Tuning an antibody Fv against a BP74 N-terminal domain-containing protein

The binder covers a surface of loops, flanked by helices and strands, where acidic side chains mingle with tryptophans and aliphatic residues. This surface belongs to a BP74 N-terminal domain-containing protein from Imperialibacter. All structures and outcomes here come from computation, and none from experiment.

Target: MSIRHFFILLLSGLALAGCGVTDDDIPKNETTVFFLVTEFGAEKGDSYILPLSSAEDIAKARAIVADRNNEALDRLVVAKVAATDGTETYLNKDLLRNVTWSWKVTEFSGFAGSTIEILDGGPQDVENDMDWWFDNTGQEEGTGNIGFWGYTVQREVSPEEIKK

Starting Fv: VH: EVQLVQSGAEVKKPGASVKVSCKASGYTFTRHSIHWVRQAPGQGLEWIGGIKPYSGYTFYRRKFQGRVTMTADTSTSTVYMELSSLRSEDTAVYYCARTLLYGKDFDYWGQGTLVTVSS VL: DVQVTQSPSSLSASVGDRVTITCRSSESILNIFGKNLLSWYLHKPGKAPQLLIYEASKRLSGVPDRFSGSGSGTDFTLTISSLQPEDFATYYCQQAFSRPLTFGQGTKVEIK

The two are predicted to dock like this:
Amino acid sequence: MSIRHFFILLLSGLALAGCGVTDDDIPKNETTVFFLVTEFGAEKGDSYILPLSSAEDIAKARAIVADRNNEALDRLVVAKVAATDGTETYLNKDLLRNVTWSWKVTEFSGFAGSTIEILDGGPQDVENDMDWWFDNTGQEEGTGNIGFWGYTVQREVSPEEIKK
Amino acid sequence: EVQLVQSGAEVKKPGASVKVSCKASGYTFTRHSIHWVRQAPGQGLEWIGGIKPYSGYTFYRRKFQGRVTMTADTSTSTVYMELSSLRSEDTAVYYCARTLLYGKDFDYWGQGTLVTVSS
Amino acid sequence: DVQVTQSPSSLSASVGDRVTITCRSSESILNIFGKNLLSWYLHKPGKAPQLLIYEASKRLSGVPDRFSGSGSGTDFTLTISSLQPEDFATYYCQQAFSRPLTFGQGTKVEIK
């Protein structure tokens, strides 16, 4: 099951024949912001890239980053993943270890409470057992879901930083 | 041949600390969490907490927060649980247990370590 | 916290009997992937607990097929279809849905 956080505000004016709907009423494209996701409190380990495009999701991620010691925040990342197709190769990066995954996040599902079990494991376990993840967590062929216990957003990163 | 072998029985006085070891073998140590569960005399099973050995990330049941410390040594494939400020109510058999891969169910358990707290 | 409660607390049975034990959770333990995160353990004095069933109905490899689990959401059942001499023990259910992980109080199955 995919959790989606999309909504449409009535930001555009009425699209009446010949009436005053202007470009200012059309929602602007949101800029994608990238976050490094790591296990909380770890000095080493694996990591992955989380792209966020919703202003609400970006704001939540920034609040988590700003208050990293607050275990009361809903900070567990739930997301859909798929095998990389060779495009946007910075999205499949393990930045902490400077290696690449065979998979990437394709859709953010939300932040969940740290006490709720989604599935244990980590980014390396997806790499080691991709067929299991897709078969046991996915709702569409070739996709899976993640919700690694103990992992959350650490900081913002840029595509330039990831590519180095 | 997955095995979890625990250190031997301990007798302690109230206010002391105990450190129980759990040595794992027969599997990739860093791929499974290790949890601790205890059973006081005449009682059921009580979860204490757990550790992810690779990262050292720990999570404790609230009633033990501040009294329990779990650590892992990946070079020896050993997890330790230390319980401080012991009370007579801490008298129990303490088990380490390995989770199923990607779960919180315990497929292999240590033999148990009796900790007796008496004045 | 999610609590799990077993019924009955104890029972007496003979070899060959069908035994049913129930476990009820205080809230649904069905996760977002459609898995009911309930496990069943067998525990004999002087031995470590032994996992029998996970995800409500999945038998661990090597567990005899006389053990079966069923249920969904909040209501779960362990069934032993034909009780054997080695099955006299205390049985525990455990929820793996949320921390703290919790066990039922146990069901002691005694020889009649």

Numbering is sequential along each chain. Binder residues are marked VH or VL, and unmarked residues are the target's. Each variant is built on and compared with the working design, the best so far.

1. Q: What does VH K104→V/VL R99→G do? The CDR-H3 lysine forms salt bridges with E117 and D120, the CDR-L3 arginine hydrogen-bonds to the S114 and T115 backbone, and both touch W149. A: The variant ranks worse, with no reliable placement on the target. Losing positive charge and reach beside acidic residues is a plausible cause, though either mutation could be responsible.

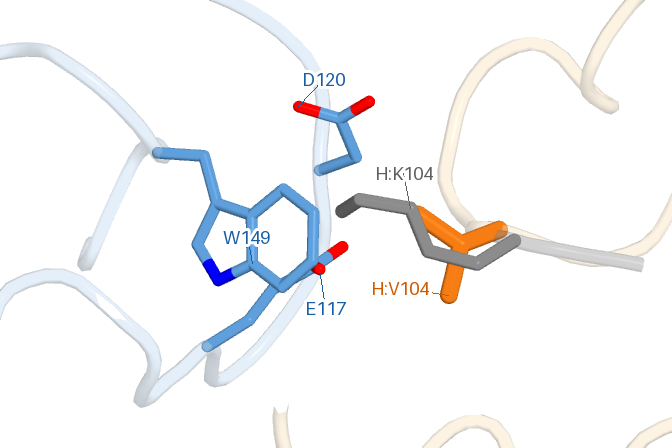
VH K104→V, with the old side chain gray, the new one orange, and target residues E117, D120 and W149 blue. Dashes in these pictures mark polar contacts in a single prediction; some don't hold up in repeat predictions, and the text doesn't count them.

2. Q: How does VH S55→N/VL R99→I fare? The CDR-H2 serine hydrogen-bonds to E39, and the arginine lies against T115 and W149. A: Computed binding goes down, and the binding position becomes uncertain. Asparagine may fit poorly beside E39, or branched isoleucine may be a poor substitute for a flexible polar side chain.

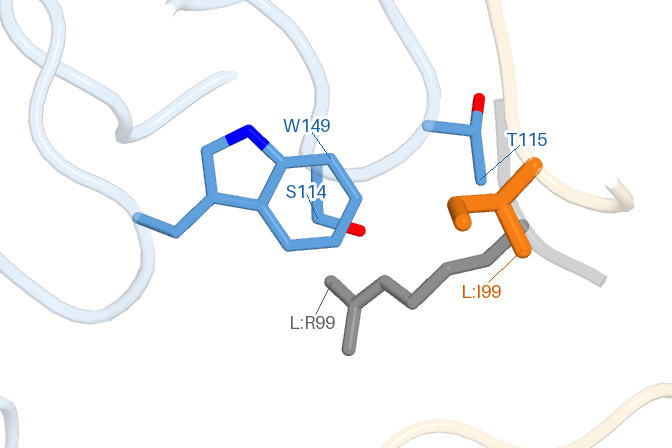
VL R99→I beside S114, T115 and W149.

3. Q: What about VH Y102→F/VL F97→S? The CDR-H3 tyrosine rests against W132 and W133 and hydrogen-bonds to D129, while the CDR-L3 phenylalanine covers I116. A: The pair is expected to hurt. No dependable complex emerges, but serine would offer I116 little nonpolar surface, and the missing tyrosine hydroxyl might also matter.

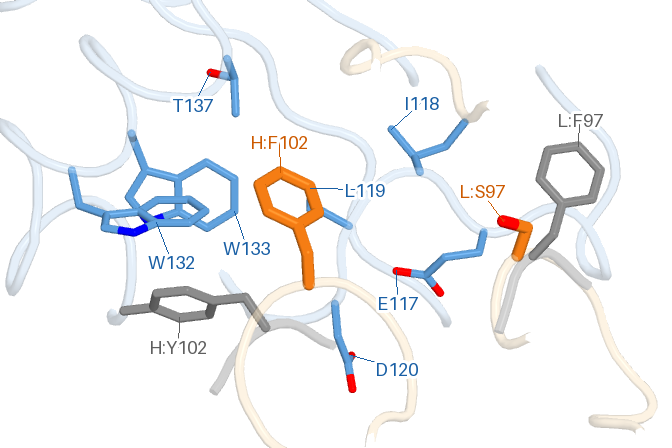
VH Y102→F/VL F97→S, overlaid on the earlier pose near E117, D120, W132 and W133.

4. Q: What follows from VH R31→K/VH K52→F/VH Y102→Q? The CDR-H1 arginine pairs with D125 and D129, the CDR-H2 lysine pairs with E39 and D120, and the tyrosine meets W132 and W133. A: This variant ranks far worse and cannot be placed with confidence. Putting an uncharged ring between carboxylates is a likely cost, but the other mutations may share the blame.

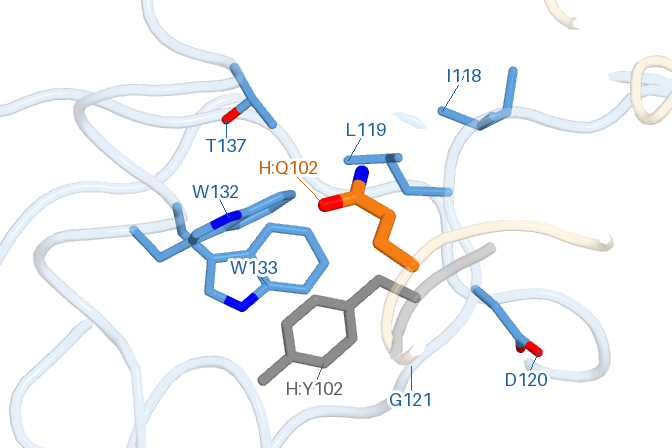
VH Y102→Q, superimposed on the earlier pose beside L119, D120, W132 and W133.

5. Q: What happens with VL L37→P, at a CDR-L1 leucine that only grazes E117? A: It is predicted to boost binding and enters the working design. Proline makes no lasting target contact itself. Instead, VH K52 and VH Y57 settle against W149, and VL R99 gains packing with E117 as VH K104 loses it. The benefit is probably indirect: proline restricts the backbone and may adjust how neighbouring loops sit.

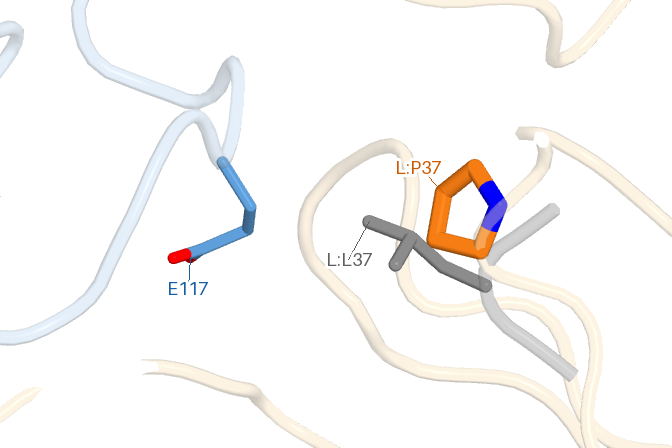
VL L37→P near E117.

6. Q: How does VH Y57→L/VH L101→I compare? The CDR-H2 tyrosine spans E39, W149 and G150, and the CDR-H3 leucine brushes D129. A: It ranks worse. The new leucine reaches only E39, while isoleucine meets D125. Amid gains elsewhere, VH Y102 loses its backbone hydrogen bond to D120. Lost aromatic cover over W149 or a shifted CDR-H3 could explain the decline.

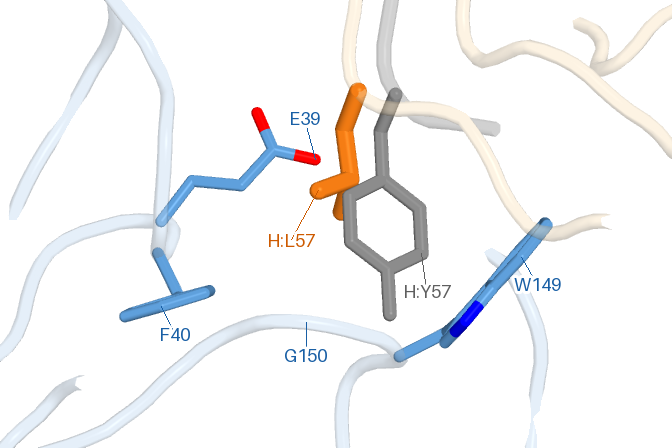
VH Y57→L with E39, F40, W149 and G150.

7. Q: What is the effect of VL A96→H, where the CDR-L3 alanine scarcely reaches E117? A: Computed binding goes down. Histidine engages E117 no more closely, and VH K52 loses its packing against W149. The larger side chain may disturb nearby loops while adding nothing at the interface.

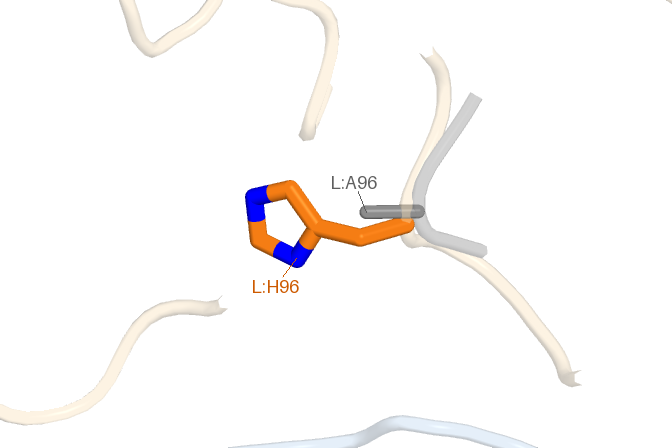
VL A96→H, with no target residue near enough to draw.

8. Q: What comes of VH Y54→R/VH Y102→M/VL F33→I? VH Y54 in CDR-H2 skims G45, VH Y102 bonds to D120 and D129 beside W132 and W133, and VL F33 in CDR-L1 covers I118, L119, T137 and N145. A: The variant ranks better, and all three mutations are carried forward. Arginine forms salt bridges with E39 and D46 and a hydrogen bond to Y151. Methionine gives up the tyrosine's bonds and nestles among L119, W132, W133, N136 and T137. Isoleucine keeps most of the ring's contacts and adds a backbone hydrogen bond with Q139. Better charge matching and more adaptable nonpolar packing may both contribute, but their shares cannot be separated.

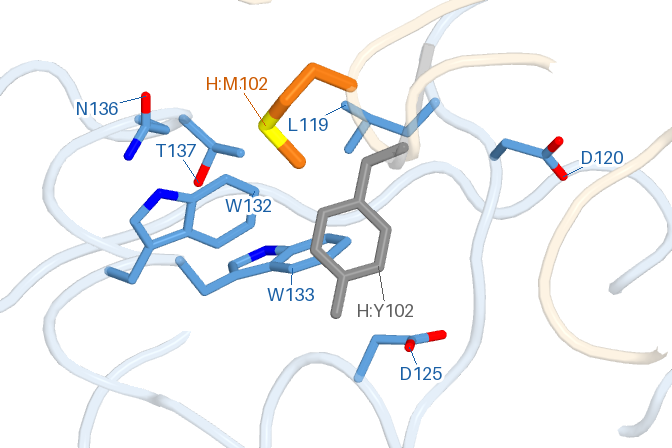
VH Y102→M among L119, W132, W133, N136 and T137.

9. Q: Where does VH R54→K/VL R99→Q lead? VH R54 engages E39, D46 and Y151, while VL R99 holds the S114 and T115 backbone and now pairs with E117. A: Computed binding goes up, making this the working design. Glutamine retains the T115 backbone bond and hydrogen-bonds to E117, and VH K104 gains packing against D120. The new lysine, however, loses the arginine's salt bridges and sits near positively charged R97. The contacts do not readily explain the gain, though they suggest VL position 99 needs no charge.

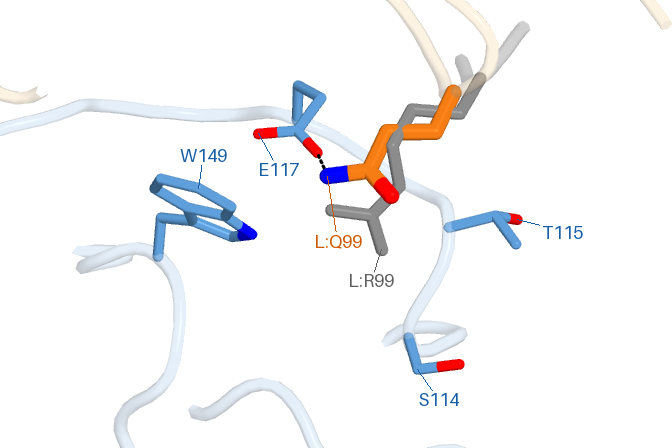
VL R99→Q alongside S114, T115, E117 and W149.

10. Q: What does VH K52→I/VL I33→S do? The lysine pairs with E39 and bonds to the G121 and W149 backbone, and the isoleucine lies on I118, L119 and N145. A: It is predicted to diminish binding sharply, and no trustworthy arrangement is found. Both swaps seem chemically mismatched, putting hydrocarbon in a polar site and a small hydroxyl group on a greasy patch.

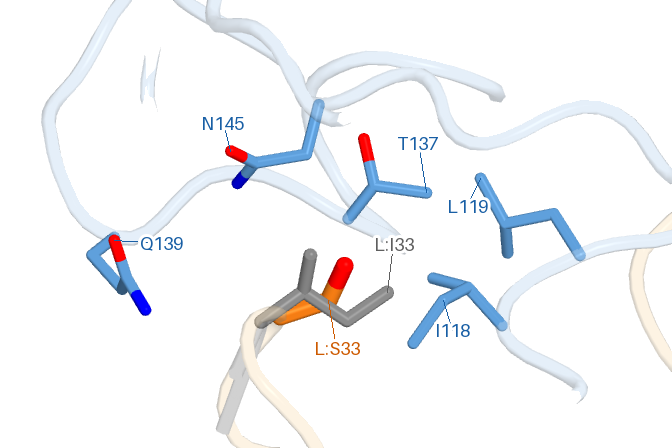
VL I33→S, laid over the earlier pose by I118, L119, Q139 and N145.

11. Q: How about VH H35→M/VH L100→Y/VH K104→R? The CDR-H1 histidine touches W149, the CDR-H3 leucine grazes D120, and the lysine contacts E117, D120 and W149. A: The combination ranks far worse, leaving the pose unresolved. Arginine preserves the charge, so altered shape or crowding around D120 and W149 is the likelier problem.

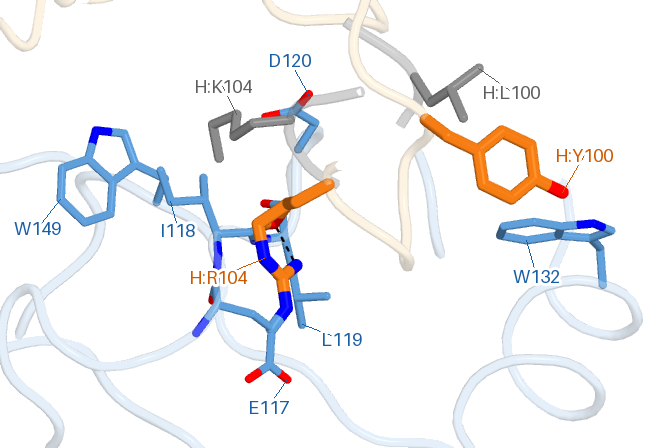
VH K104→R/VH L100→Y near E117, D120, W132 and W149.

12. Q: What does VH L100→V do alone, given the leucine's marginal contact with D120? A: It is expected to hurt. Valine stays just as marginal, and the contacts offer no explanation. Leucine may help support the loop from within.

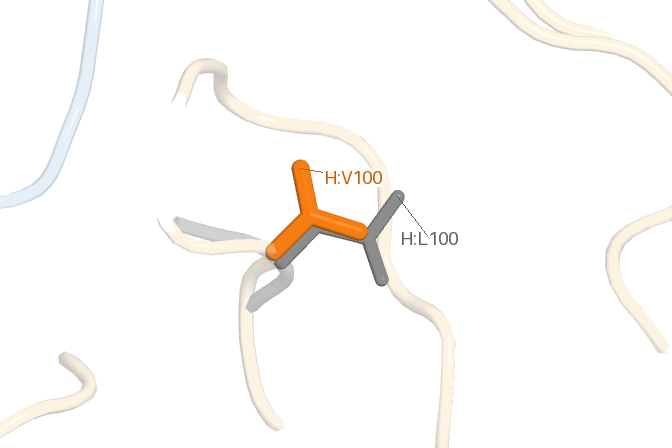
VH L100→V, with no target residue within drawing range.

13. Q: How does VL A96→T/VL Q99→S turn out? The alanine sits at the fringe of E117, and the glutamine bonds to T115 and E117. A: Computed binding goes down steeply. Threonine stays peripheral, serine merely brushes S114, and VH K104 loses its salt bridge to E117. Serine is probably too short to replace glutamine, although added bulk at VL position 96 may also cost something.

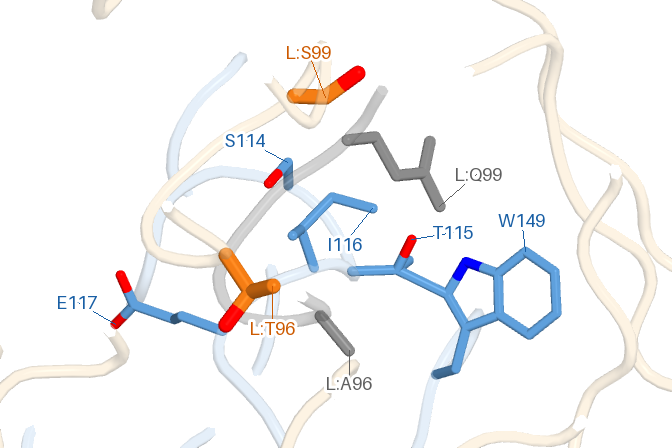
VL Q99→S/VL A96→T beside S114, T115, I116 and E117.

14. Q: What results from VH R31→G/VH K52→R? The arginine pairs with D125 and touches N128, and the lysine links E39, G121 and W149. A: The pair is expected to hurt greatly, and yields no convincing complex. Glycine cannot form the salt bridge, and arginine's broad head may not fit the lysine's niche.

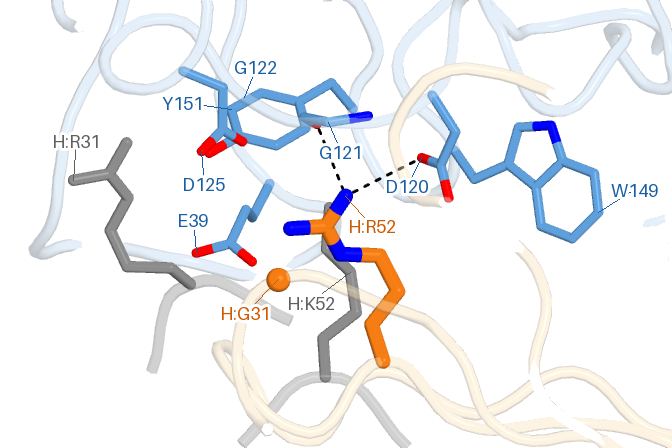
VH K52→R/VH R31→G with E39, G121, D125 and W149.

15. Q: What happens with VH I51→T/VH L101→N? The CDR-H2 isoleucine hardly meets W149, while the leucine now rests on D125 and shares a backbone hydrogen bond with D120. A: The variant ranks far worse, and its placement is uncertain. Making these nonpolar residues polar may unsettle the loops that face W149 and D120.

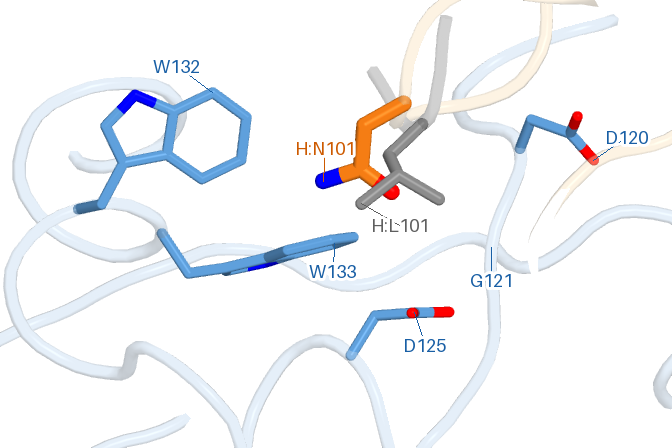
VH L101→N, set onto the earlier pose near D120, G121, D125 and W132.

The best design overall is variant 9, which ranks far better than the start and has a confidently predicted interface. It carries VH Y54→K/VH Y102→M/VL F33→I/VL L37→P/VL R99→Q.

Final Fv: VH: EVQLVQSGAEVKKPGASVKVSCKASGYTFTRHSIHWVRQAPGQGLEWIGGIKPKSGYTFYRRKFQGRVTMTADTSTSTVYMELSSLRSEDTAVYYCARTLLMGKDFDYWGQGTLVTVSS VL: DVQVTQSPSSLSASVGDRVTITCRSSESILNIIGKNPLSWYLHKPGKAPQLLIYEASKRLSGVPDRFSGSGSGTDFTLTISSLQPEDFATYYCQQAFSQPLTFGQGTKVEIK

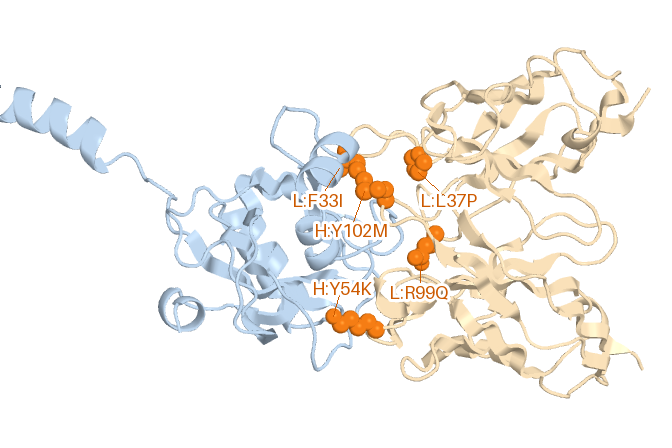
The final complex, with the target pale blue, the binder pale orange, and side chains that differ from the start as orange spheres.

What does this target want from a binder? The predictions favor well-fitted polar groups on its acidic residues: VH K52 at E39, VH K104 at E117 and VH R31 at D125, supported by hydrogen bonds from VH S55 to E39 and from VH S33 and VH T99 to D120. VL position 99 appears to suit a long polar side chain, with glutamine lying along T115 and E117.

Around these, the predictions favor nonpolar packing: aromatic VH Y57 at W149, flexible VH M102 at W132 and W133, VL I33 at I118 and L119, and VL F97 at I116. They also favor VL P37, VH L100 and a small VL A96, despite little direct contact. Only those last three preferences rest on single mutations; the others are inferred from contacts and combined changes.

The predictions argue against replacing the lysines at VH 52 and 104, even with arginine, putting small polar residues on the nonpolar patches, shortening VL Q99 or enlarging VL A96.